# Tuning a minibinder against the molybdopterin synthase sulfur carrier subunit

The surface covered by this binder was a hydrophobic patch of strands and loops, with charged side chains around its rim. It belonged to the bacterial molybdopterin synthase sulfur carrier subunit, and the 77-residue minibinder met it mainly with its first and third helices. All structures and binding effects described here were computed, and none was measured.

Target sequence: MTMIRVRLFAALRELAGASEVEAEGKSAGDVIDVLSSRYGERFTQIAAVGSVVVNGERASRSTPVAPGDEVALLPPVSGGSPMRNSRG

Starting binder: SREREAFRRIIEALSIIEDYREQRRRGVSIRSLRRKAREAQRRYDEIRASGLAQLPAVADFIASLDEAMRRLEREQQ

At the centre, binder residues F7, I11, L14 and F61 covered the target's F9, V53, A72 and L74. Around them, salt bridges joined binder R4 to target E57, binder E18 and E22 to target R13, and binder D60 to target R58. Each trial was made from, and compared with, the best design so far, called the template.

## Helix 3 and the central patch

Trial 1 swapped D to V at position 60 and R to Y at position 70, and predicted binding stayed about the same. Valine gave up the salt bridge to target R58, while position 70, further along helix 3, had no lasting contact before or after. On helix 1, binder D19 replaced E18 in pairing with target R13. The bridge from position 60 appeared dispensable, but neither swap was kept.

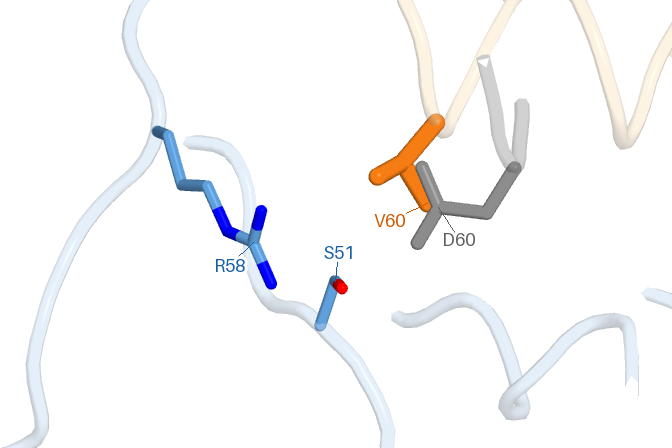
D to V at position 60 near target S51 and R58, with the old side chain gray, the new one orange and target residues blue. In every panel, a dashed line is a polar contact in that particular model; the text counts only contacts that most of the models share.

Trial 2, with L to Y at position 14 and R to L at position 70, was predicted to weaken binding. Binder L14 had rested against target F9, and the variant could not be placed reliably. A larger, more polar tyrosine may have fitted poorly there, although it was not tested alone.

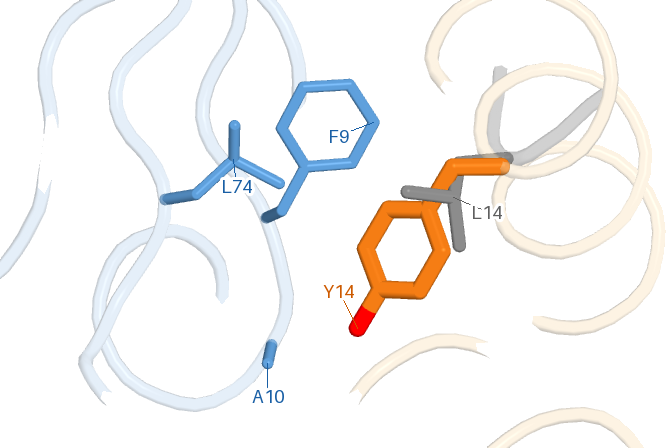
L to Y at position 14, with target F9, A10 and L74.

In trial 3, S to L at position 64 made little difference to predicted binding. Serine had only grazed target V77, whereas leucine lay against both L74 and V77. Elsewhere, the backbone hydrogen bond from binder A57 to target R58 disappeared, so gains and losses may have cancelled. The template kept its serine.

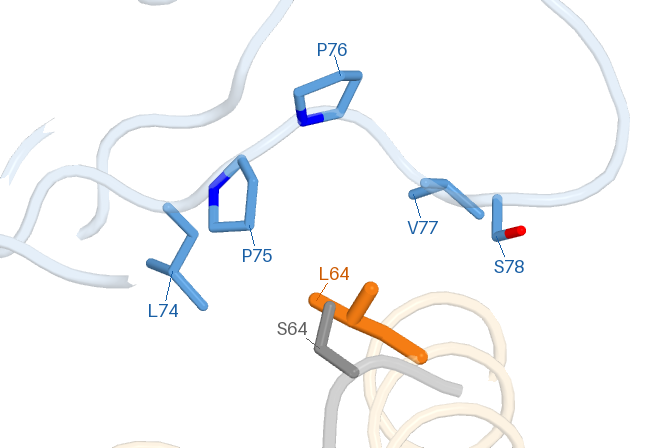
S to L at position 64, beside the target stretch from L74 to S78.

## The flanks of the patch

Trial 4 combined R to W at position 4 with E to F at position 67, a pair predicted to weaken binding. Binder R4, near the start of helix 1, had lain along target G56 and E57 and paired with the latter's charge. Binder E67 had no regular partner. The variant had no dependable placement, so the loss of that charge pair was only a possible cause.

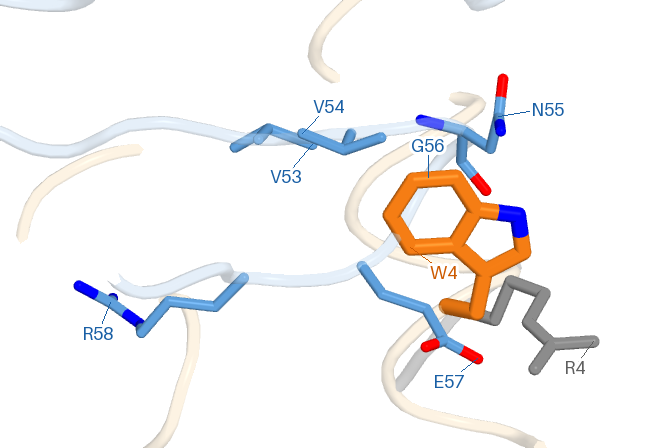
R to W at position 4 near target G56 and E57, with the variant laid onto the template's pose.

For trial 5, the swap was R to A at position 70, and predicted binding was essentially unchanged. Neither side chain held on to the target, suggesting that this position lay outside the working interface. The swap was not adopted.

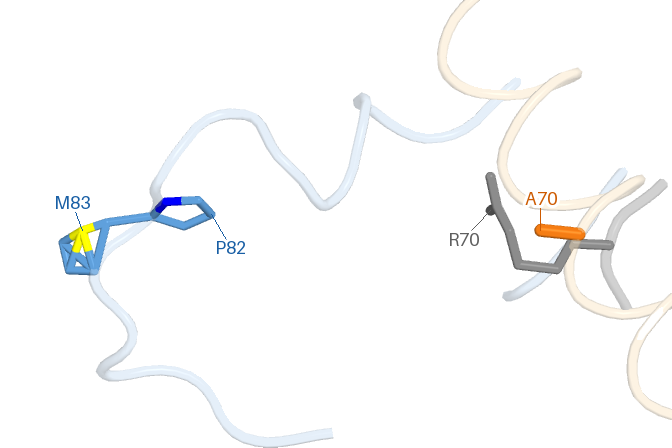
R to A at position 70, with target P82 and M83.

The swaps of trial 6, R to N at position 4 and S to W at position 15, were predicted to weaken binding. They removed the binder side chains that had paired with target E57 and hydrogen-bonded to target R7, and no trustworthy complex emerged. Either the missing charge or the bulk of tryptophan could have been responsible.

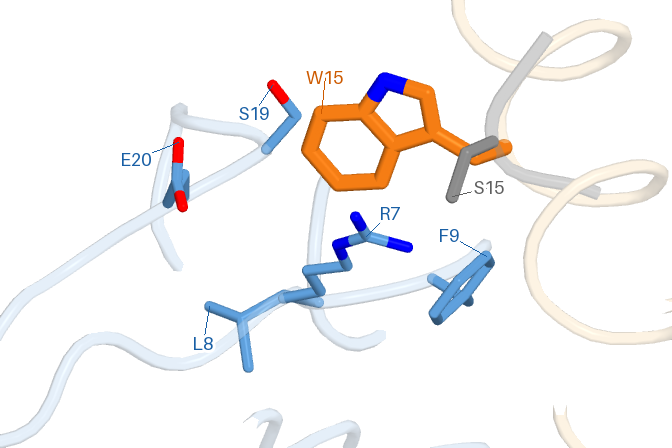
S to W at position 15, with target R7, L8 and F9.

Trial 7 changed F to Y at position 7, with no appreciable effect on predicted binding. The ring still covered target V53 and G56 but no longer lay against R58. Its added hydroxyl seemed to offer nothing useful, and the starting design remained the template.

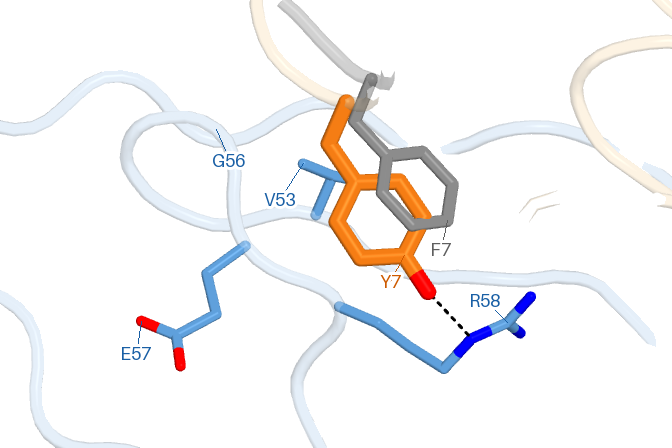
F to Y at position 7, with target V53, G56, E57 and R58.

## Helix 1 along target R13 and V53

In trial 8, S to G at position 15 together with E to D at position 18 was predicted to strengthen binding. Glycine gave up the hydrogen bond to target R7. Aspartate stayed against target F9 and R13 but exchanged glutamate's salt bridge for a hydrogen bond to the backbone of target A10, while binder D19 paired with R13. The shorter acid may have suited this loop better, though the two swaps were not separated. Despite losing the bridge from binder R4 to target E57, this variant became the template.

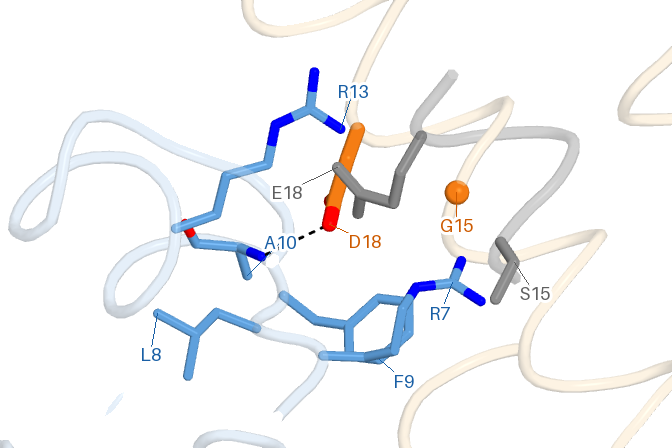
E to D at position 18 and S to G at position 15, with target R7, F9, A10 and R13.

Trial 9 made a single swap, D to Q at position 19, which was predicted to weaken binding. Aspartate had formed a salt bridge with target R13, something neutral glutamine cannot do. The variant's placement was uncertain, but the result suggested that this template relied on a negative charge there.

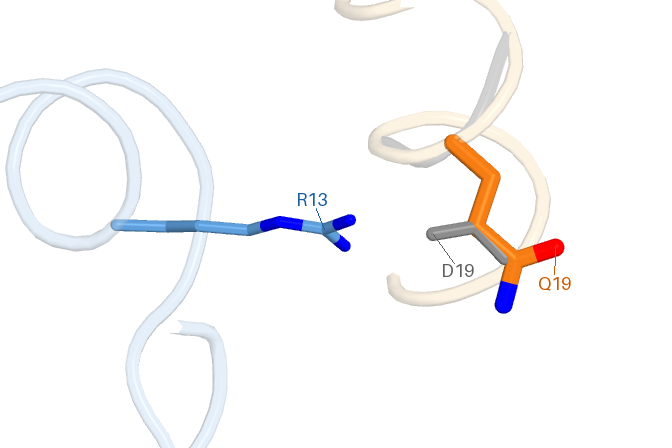
D to Q at position 19 beside target R13, with the variant laid onto the template's pose.

Trial 10 introduced F to L at position 7 and E to R at position 67, and was predicted to strengthen binding greatly. Leucine touched target V53, G56 and E57, just as phenylalanine had in the template, and position 67 still only brushed the loop around target V77. Elsewhere, binder R4 regained its bridge to target E57, binder I11 reached target V53, and binder A57 made a backbone hydrogen bond to target R58. The smaller leucine may have let the binder settle more snugly, but the charge reversal at position 67 could also have contributed. Both swaps were carried forward.

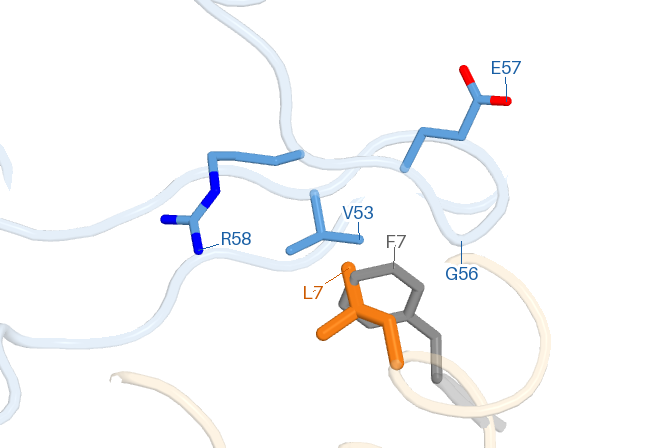
F to L at position 7, with target V53, G56, E57 and R58.

Swapping G to A at position 15 and D to Q at position 18, in trial 11, was predicted to weaken binding sharply. The local contacts did not explain this: alanine met target F9, and glutamine hydrogen-bonded to the backbone of target L8 as well as A10. However, the links from binder D19 to target R13 and from binder A57 to target R58 were lost. The larger side chains perhaps nudged the binder away from its other partners.

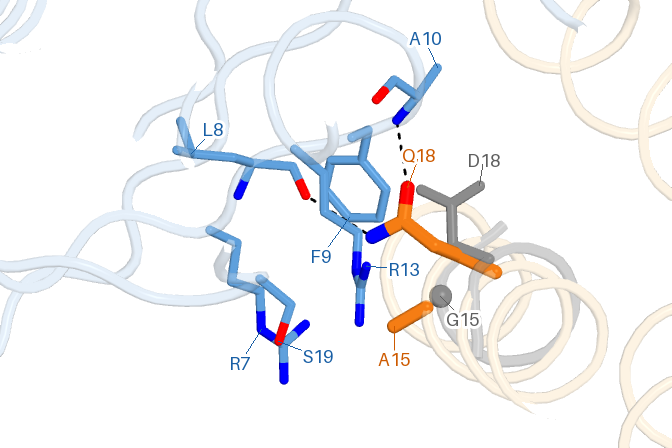
D to Q at position 18 and G to A at position 15, with target L8, F9, A10 and R13.

## The charged rim

Trial 12 paired R to E at position 4 with E to D at position 12, and the prediction was much weaker binding. In the template, binder R4 bridged to target E57 and hydrogen-bonded to the backbone of N55, while binder E12 bridged to target R7. No reliable arrangement was found for the variant. An acid at position 4 might have repelled target E57, and a shorter one at position 12 might have fallen short of its partner.

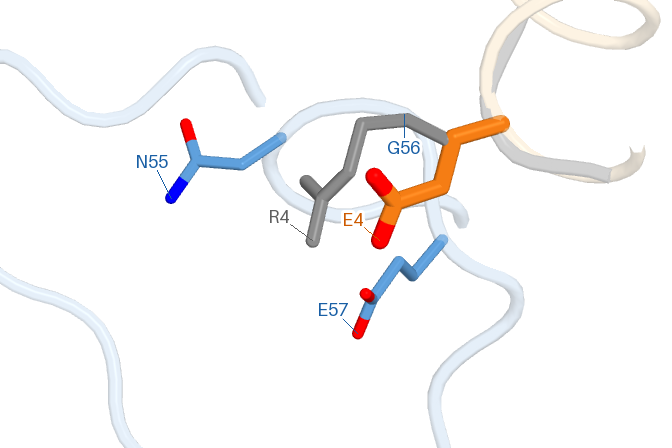
R to E at position 4 near target N55, G56 and E57, with the variant laid onto the template's pose.

In trial 13, D to L at position 18 and R to H at position 25 were predicted to weaken binding substantially. Leucine could not keep aspartate's hydrogen bond to target A10, and histidine lost arginine's salt bridge to target E14. The binder shifted, bringing its L18 against target P75 and V77 and taking its L14 off target F9. The two polar contacts may have helped hold helix 1 in register.

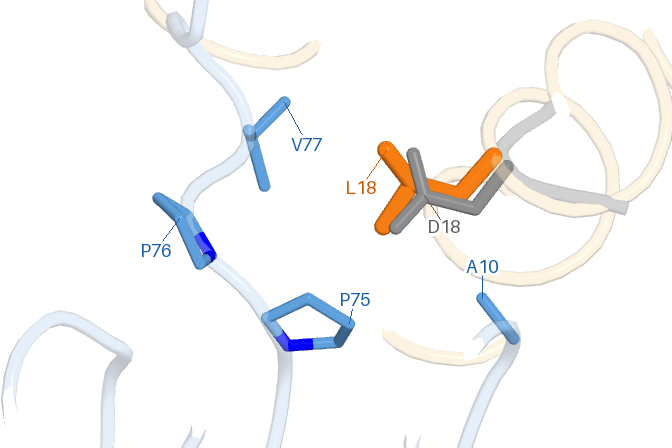
D to L at position 18 near target A10, P75 and V77, with the old binder laid onto the new pose.

## Target F9 and the E57 loop

Trial 14 swapped I to L at position 11 and was predicted to strengthen binding. Isoleucine had touched target F9 and V53, whereas leucine spanned F9 and L74. Binder E22 also gained a bridge to target R13 and binder A63 met target V77, although binder R4 lost its hydrogen bond to target N55. The two side chains are equal in size and differ in branching, so the benefit probably came from shape. The swap entered the template.

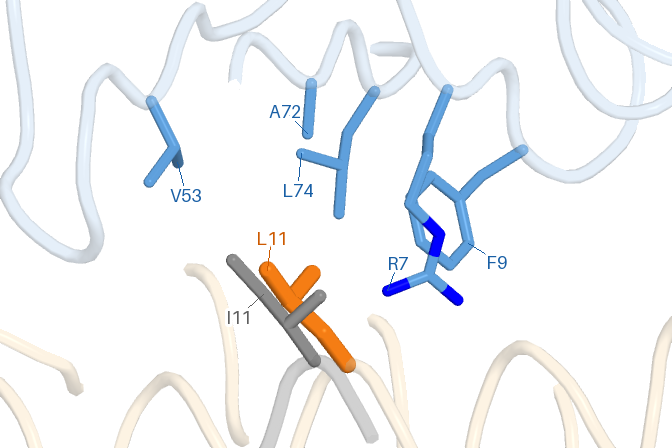
I to L at position 11, with target F9, V53, A72 and L74.

With R to I at position 4 and L to F at position 14, trial 15 was predicted to weaken binding severely. The swaps removed the charge facing target E57 and enlarged the side chain facing target F9, leaving no convincing pose. As with tyrosine earlier, a ring at position 14 may have been too bulky, but its effect could not be separated from that of the other swap.

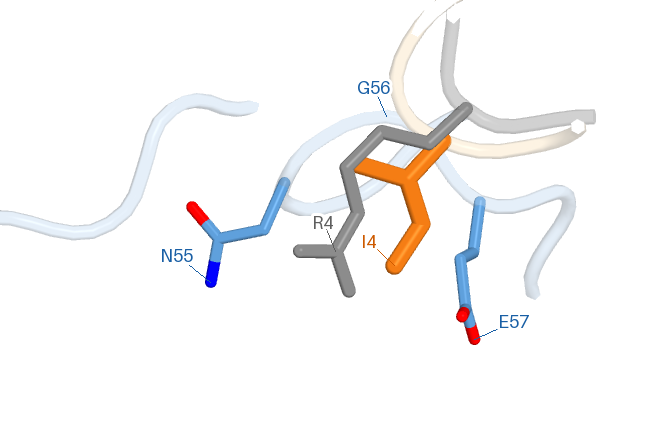
R to I at position 4, with target N55, G56 and E57.

Trial 16 brought together R to N at position 4 and R to T at position 67, which were predicted to weaken binding by a wide margin. Asparagine still reached target E57, but with a hydrogen bond in place of the salt bridge. Threonine lost arginine's light touch on the target's V77 loop, and a bridge from binder R21 to target E14 also vanished. Either of the removed positive charges may have mattered.

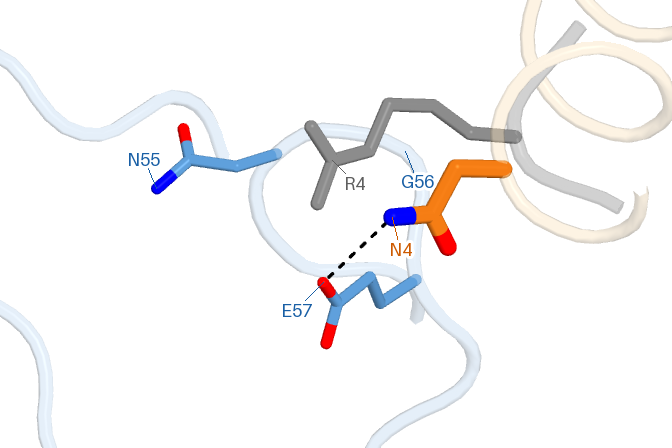
R to N at position 4, with target N55, G56 and E57.

## The whole interface

The best design overall came from trial 14 and was predicted to bind far more strongly than the starting binder. It carried F to L at position 7, I to L at position 11, S to G at position 15, E to D at position 18 and E to R at position 67.

Final binder: SREREALRRILEALGIIDDYREQRRRGVSIRSLRRKAREAQRRYDEIRASGLAQLPAVADFIASLDRAMRRLEREQQ

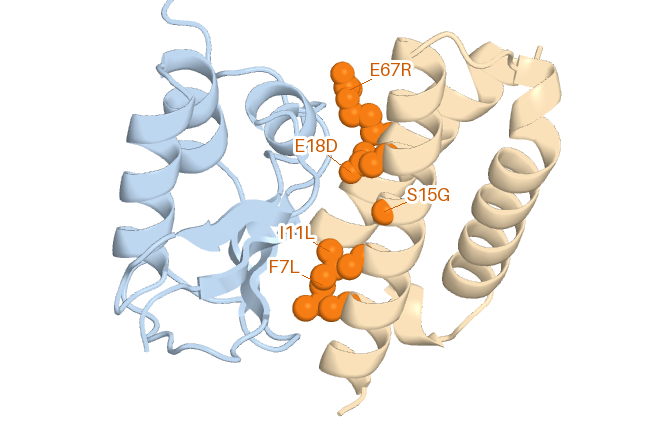
The final complex, with the target pale blue, the binder pale orange and the side chains that differ from the start as orange spheres.

At the centre, the predictions favored leucines at binder positions 7, 11 and 14, which joined F61 over target F9, V53 and L74. Beside target F9 and A10, they favored a compact pair on the binder: glycine at position 15 and a hydrogen-bonding aspartate at position 18.

At the rim, the favored design matched the target's charges. Binder R4 faced target E57, binder D19 and E22 faced target R13, and binder R21 and R25 faced target E14. Swaps at positions 60, 64 and 70 brought no predicted gain, while arginine at position 67 belonged to a favorable pair without having a clear contact of its own.

The predictions argued against neutralizing binder D19. They also disfavored every variant that replaced binder R4, put an aromatic ring at position 14, enlarged position 15 or replaced binder D18, although each of those swaps was tested only alongside another.